# Side-chain choices in a minibinder for Immunity protein 10

The target was Immunity protein 10 from Gammaproteobacteria.

Target sequence: MGKLNVGQQAEIYQEITMNYCFDATHIFTQDDGYMVMIGFADDEFEPTKFVILQKAHEYDDQDKQMGMDKIHIQIEDESRSKYGGIDSIQVSEGSIKVSLSDDTKSALSIDGDIEVVVPAEHPAFEEVKFELKKICEVEQIPFSG

Starting binder sequence: MKSLAAMYFLEAAVIYRIRKIERRGWEELSEFYINEARKIVEETGDENFKRILEKLEELRRAR

Every structure and binding outcome described here was computationally predicted rather than measured.

## Along the binder's first helix

The first candidate combined L4H and A13N, and it ranked worse than the starting sequence. Binder H4 kept the leucine's backbone hydrogen bond to target E44 and its contacts with F45 and P47, adding a bond to the F45 backbone. Binder N13 engaged target M37 and Q54, which alanine had only grazed. Binder S3, however, lost a hydrogen bond to target E44. The new polar groups may not have repaid the cost of shedding water.

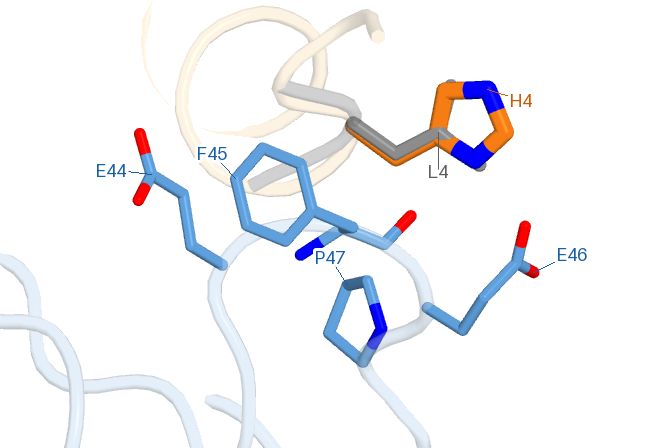
L4H is shown near target E44, F45 and P47, with the old side chain gray, the new one orange and target residues blue. Dashes in these pictures mark polar contacts in a single prediction; only those that persist from model to model count as bonds in the text.

Together, I15K and K20M were predicted to improve binding, and this candidate became the parent sequence. Binder K15 formed a salt bridge with target E78, which isoleucine had hardly reached, while binder R19 switched from E78 to target Y83. Binder M20 gave up the lysine's links to target D63 and M68 and lay against M35 and Y59. Either the new charge pair or the nonpolar contact could have helped.

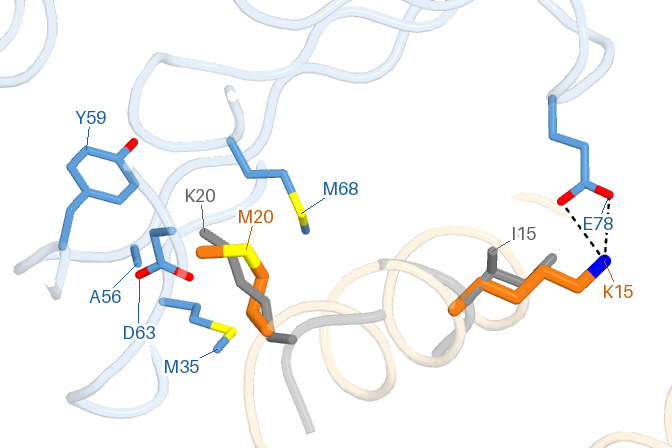
K20M and I15K are shown with target M35, Y59, D63, M68 and E78.

Y8I with L29Y was predicted to be tolerated, ranking about level with the parent sequence, and was not kept. Binder I8 still met target F50 but lost P47, while Y29, in the binder's second helix, gained contact with target Y34. A loss and a gain may have cancelled.

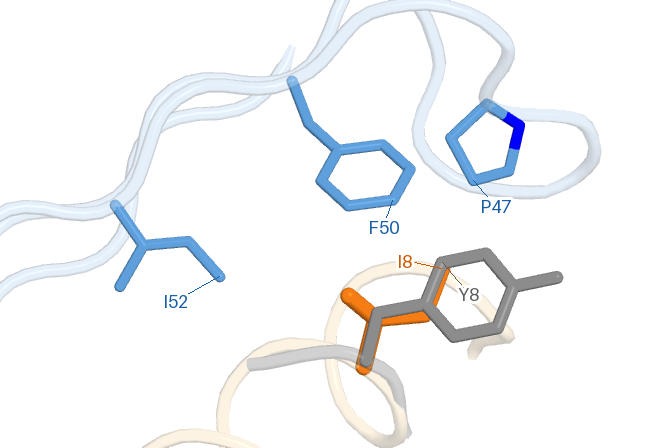
Y8I is shown beside target P47, F50 and I52.

## Over the target's strands

The candidate carrying A12R and E22L ranked far worse and could not be placed reliably on the target. Binder A12 had rested against target I52, with its backbone hydrogen-bonded to Q54, whereas binder E22 had no steady partner. A long, charged arginine plausibly crowded the alanine's site, although the edits were not separated.

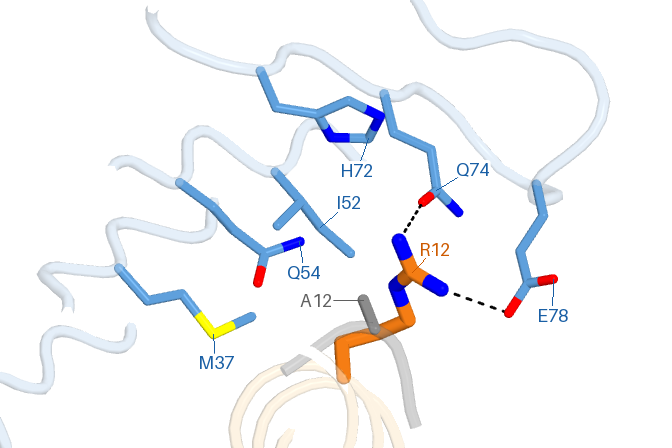
A12R is shown among target M37, I52, Q54, H72 and Q74.

Predicted binding was far weaker with F9Y and I21R, and no dependable complex emerged. Binder I21 had made no lasting target contact, but F9 had nestled among target H26, F28, G39, F40, A41, F50 and I52. Tyrosine adds only a hydroxyl, yet such a largely nonpolar pocket may offer that group neither room nor a hydrogen-bond partner.

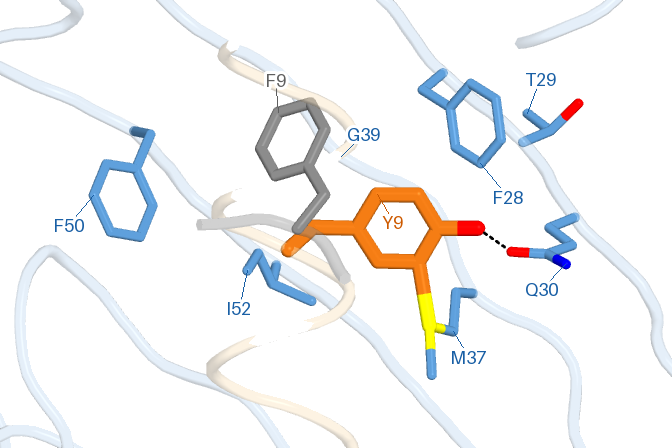
F9Y is shown with target F28, M37, G39, F50 and I52.

## Toward the ends of the first helix

L4A alone was predicted to impair binding. The binder's alanine retained the backbone hydrogen bond to target E44 and still touched F45 and P47. With the partners unchanged, the likely explanation was that leucine covered more of these nonpolar rings than a methyl group could.

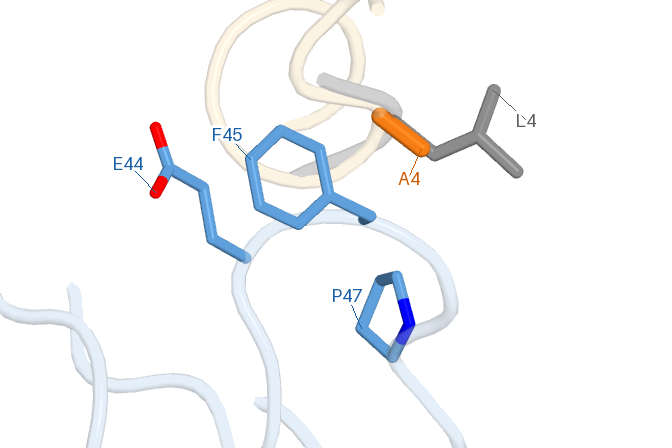
L4A is shown next to target E44, F45 and P47.

R24F paired with Y33N ranked worse than the parent sequence. Binder R24 had formed a salt bridge with target D63 and a hydrogen bond to the E58 backbone, whereas phenylalanine simply leaned against Q62, D63, M66 and M68. In the second helix, binder N33 gained a hydrogen bond to target Q30. These additions may not have replaced a positive charge beside an acidic loop.

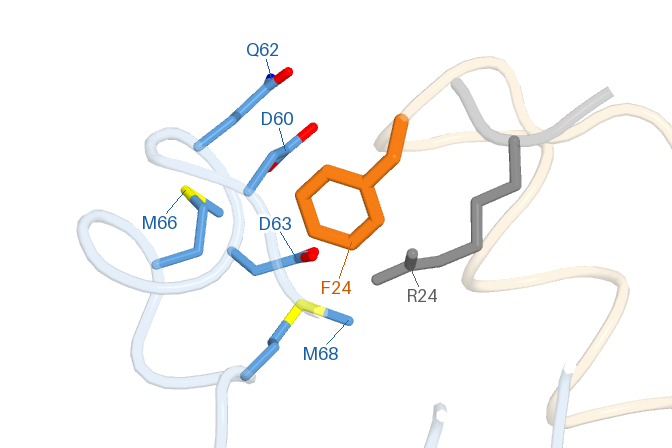
R24F is shown near target Q62, D63, M66 and M68, with the old binder laid onto the new pose.

L4F and A5R together were predicted to be severely damaging, leaving the binder's placement uncertain. Both original residues had made backbone hydrogen bonds to target E44, and binder A5 had also sat against target H26. Backbone bonding requires a close approach, which bulkier side chains could have prevented.

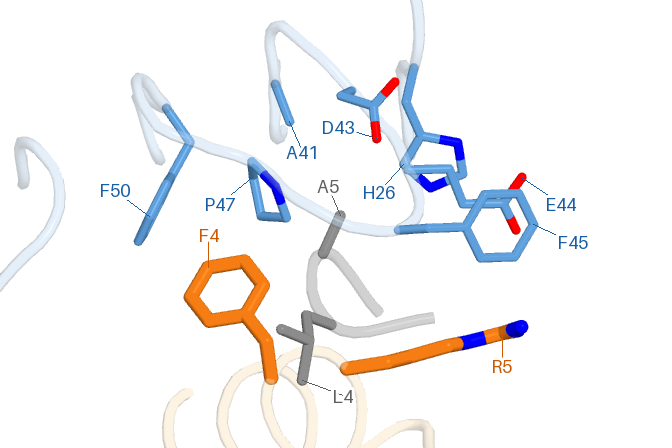
L4F and A5R are shown near target H26, E44, F45 and P47, with the variant laid onto the earlier design's pose.

With Y8D and E28K, predicted binding was weaker. Binder D8 kept contact with target F50 but lost P47. In the second helix, binder K28 traded a hydrogen bond to target Y34 for a salt bridge with E58. Replacing an aromatic ring with a charge beside nonpolar residues may have outweighed that bridge.

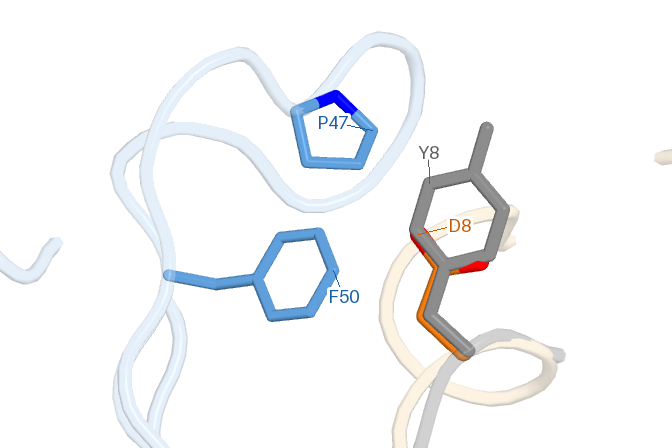
Y8D is shown beside target P47 and F50.

The combination of F9P and R24K ranked far worse and gave no trustworthy binding arrangement. Proline removed the binder's ring from the pocket around target F28 and I52, and it also tends to disrupt helices. That made it a likelier cause than lysine, which preserved the charge that binder R24 had offered target D63.

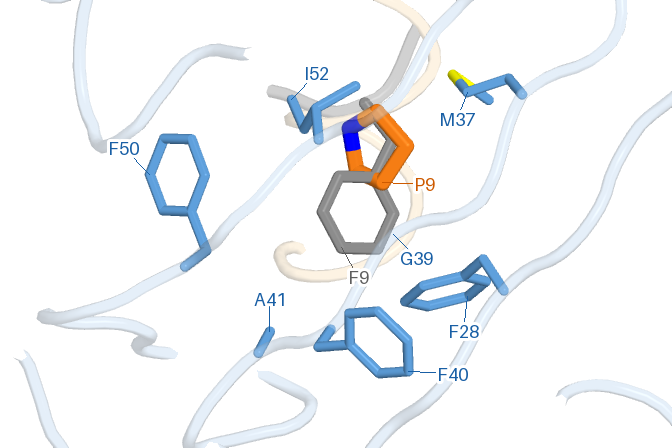
F9P is shown with target F28, G39, F40, F50 and I52.

## The interface rim and the aromatic pocket

L29Q by itself was predicted to boost binding and joined the parent sequence. In the binder's second helix, leucine had lacked a steady partner, whereas glutamine settled against target Y34. Binder F9 also regained target M37, while binder M20 lost target M35. The earlier L29Y had reached Y34 too, without a net gain, so either glutamine suited this edge better or the accompanying Y8I had masked a benefit.

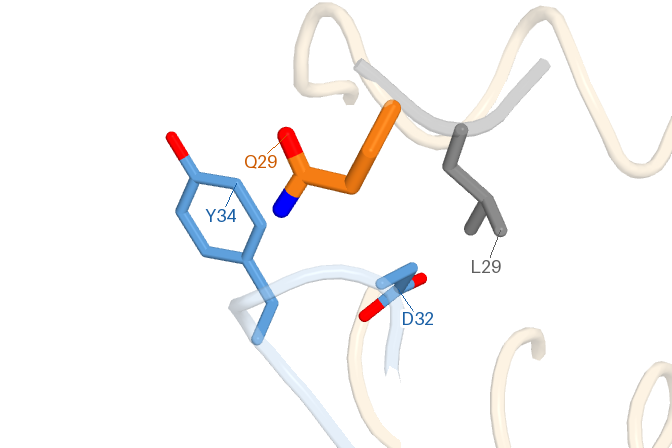
L29Q is shown near target D32 and Y34.

The single edit E11L was predicted to diminish binding sharply, and the complex could no longer be modelled with confidence. Binder E11 had no persistent target contact, so the contacts did not explain this. The glutamate may have supported the binder's own fold.

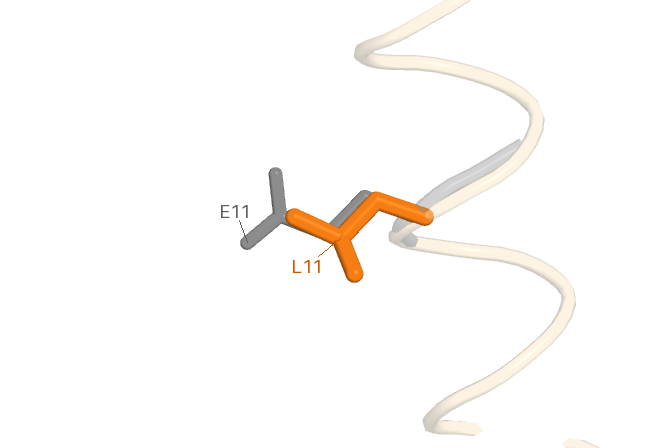
E11L is shown with no target residue close enough to be drawn.

A candidate with K2Y and F9R ranked far worse, with its position on the target unresolved. K2, in the binder's opening loop, had only brushed target F45, while binder F9 had filled the pocket. The cost of burying arginine's charge there was the more plausible cause.

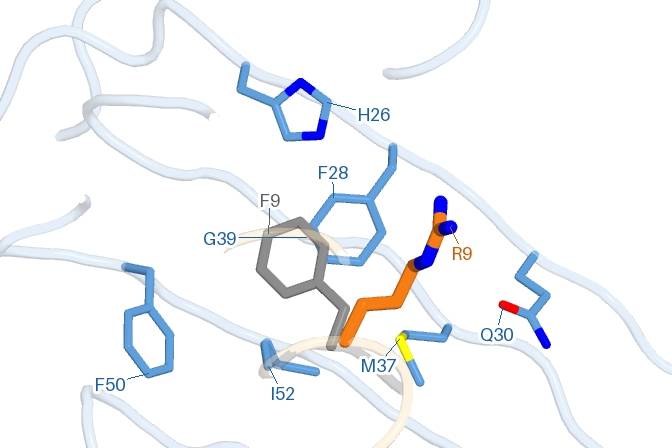
F9R is shown among target H26, F28, M37, F50 and I52.

K2E alone left predicted binding about the same and was not carried forward. Like lysine, the binder's glutamate only skimmed target F45, suggesting that charge mattered little at this loop position.

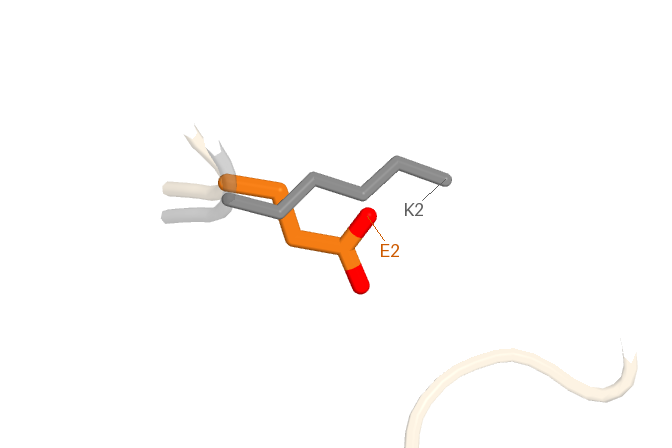
K2E is shown without target residues, as none lay near enough.

L10K with V14F was predicted to be advantageous, and both edits entered the parent sequence. Neither of these first-helix positions contacted the target steadily before or after, although binder A5 regained contact with target P47. An indirect effect on how the helix sat was possible, but the contacts gave no clear explanation, and neither edit could be credited alone.

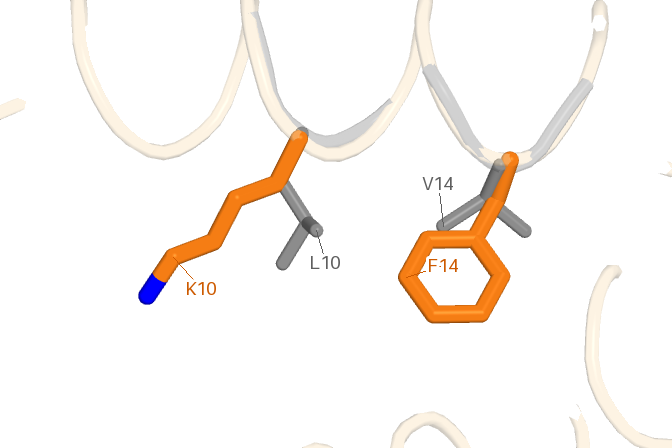
L10K and V14F are shown with no target residue within drawing distance.

On this parent sequence, K2E plus F9R was predicted to impair binding greatly, and no reliable placement was found. Because K2E had been tolerated alone in the previous parent sequence, the result pointed to F9R, which replaced the binder's ring against target F28, M37, F50 and I52 with a charged group.

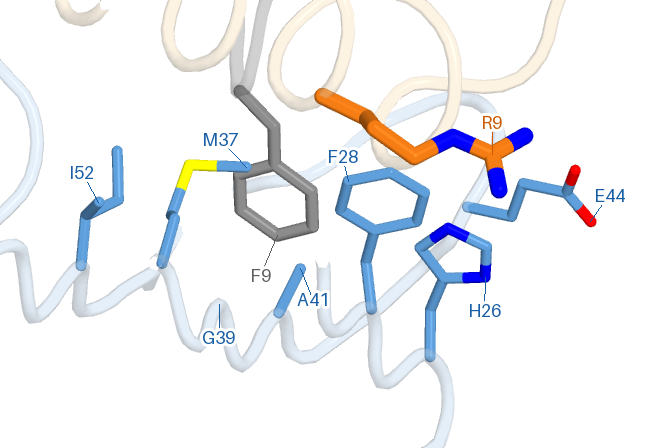
F9R is shown near target H26, F28, M37 and I52, with the variant laid onto the earlier design's pose.

## The middle of the first helix and the opening loop

A12F combined with R17G ranked worse. Binder F12 reached target F50, Q74 and E78 as well as I52, but the backbone hydrogen bond to Q54 disappeared. Glycine lost binder R17's salt bridge with target D32, its hydrogen bond to Q30 and its contact with M35. Those losses, or glycine's tendency to loosen helices, may have outweighed any benefit from the larger ring.

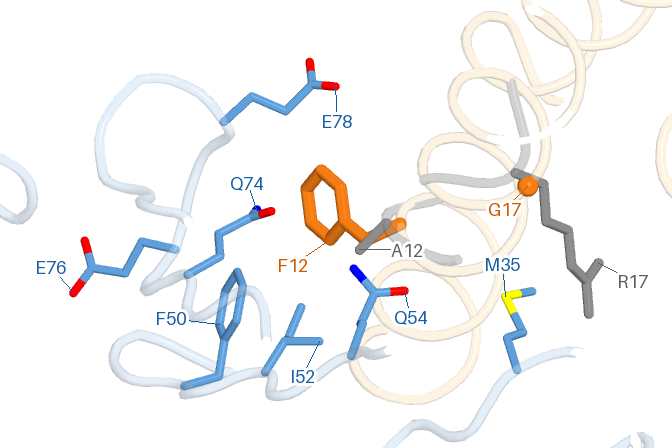
A12F and R17G are shown with target M35, F50, I52, Q54, Q74 and E78.

K2V was predicted to be tolerated, with no clear gain, so the parent sequence stayed unchanged. The binder's valine made the same glancing contact with target F45 as lysine, again suggesting a permissive position.

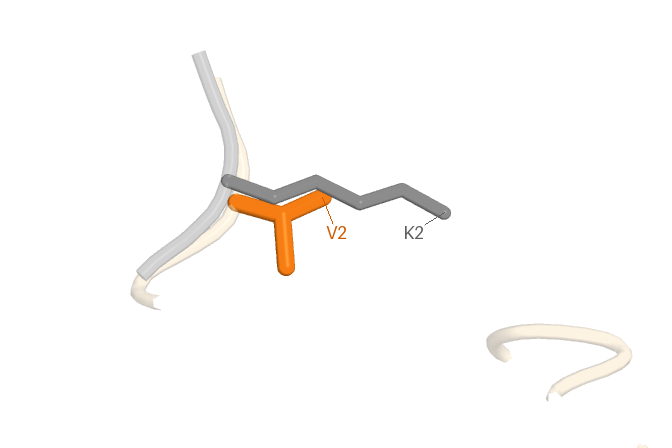
K2V is shown with no target residue near enough to include.

## The whole interface

The best design carried L10K, V14F, I15K, K20M and L29Q. It ranked far better than the starting sequence, and its interface was predicted with confidence.

Final binder sequence: MKSLAAMYFKEAAFKYRIRMIERRGWEEQSEFYINEARKIVEETGDENFKRILEKLEELRRAR

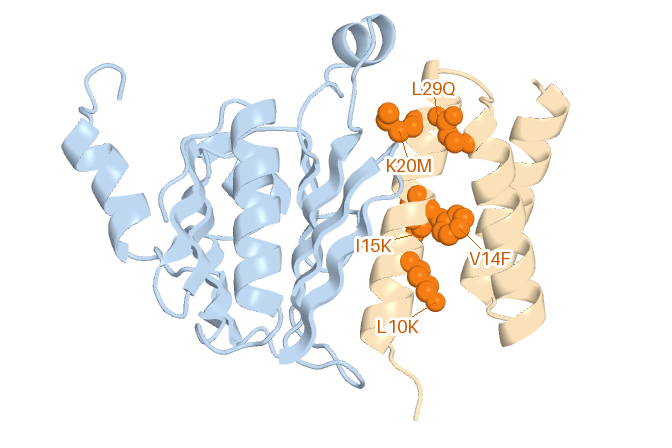
The final complex is shown with the target pale blue, the binder pale orange and the side chains that differ from the start as orange spheres.

The predictions favored a binder whose first helix laid nonpolar side chains against the target. Binder F9 occupied the pocket around target F28, M37, F50 and I52, while binder L4 and Y8 covered target F45, P47 and F50. Alanines at binder positions 5 and 12 appeared to allow the close approach needed for backbone hydrogen bonds to target E44 and Q54.

Farther along, the favored design matched positive charges to acidic loops: binder K15 and R19 to target E78, binder R17 to target D32, and binder R23 and R24 to the target's D60 and D63 patch. Binder Y16 and M20 lay against target M35, and glutamine was preferred over leucine at binder position 29, beside target Y34.

The predictions argued against replacing binder F9, shrinking L4 or changing E11 to leucine. With less certainty, because the edits came in pairs, they also disfavored arginine at binder positions 5 and 12, aspartate at 8, and removing the charges at 17 and 24. Binder position 2 accepted varied chemistry, and added contacts alone did not guarantee stronger predicted binding.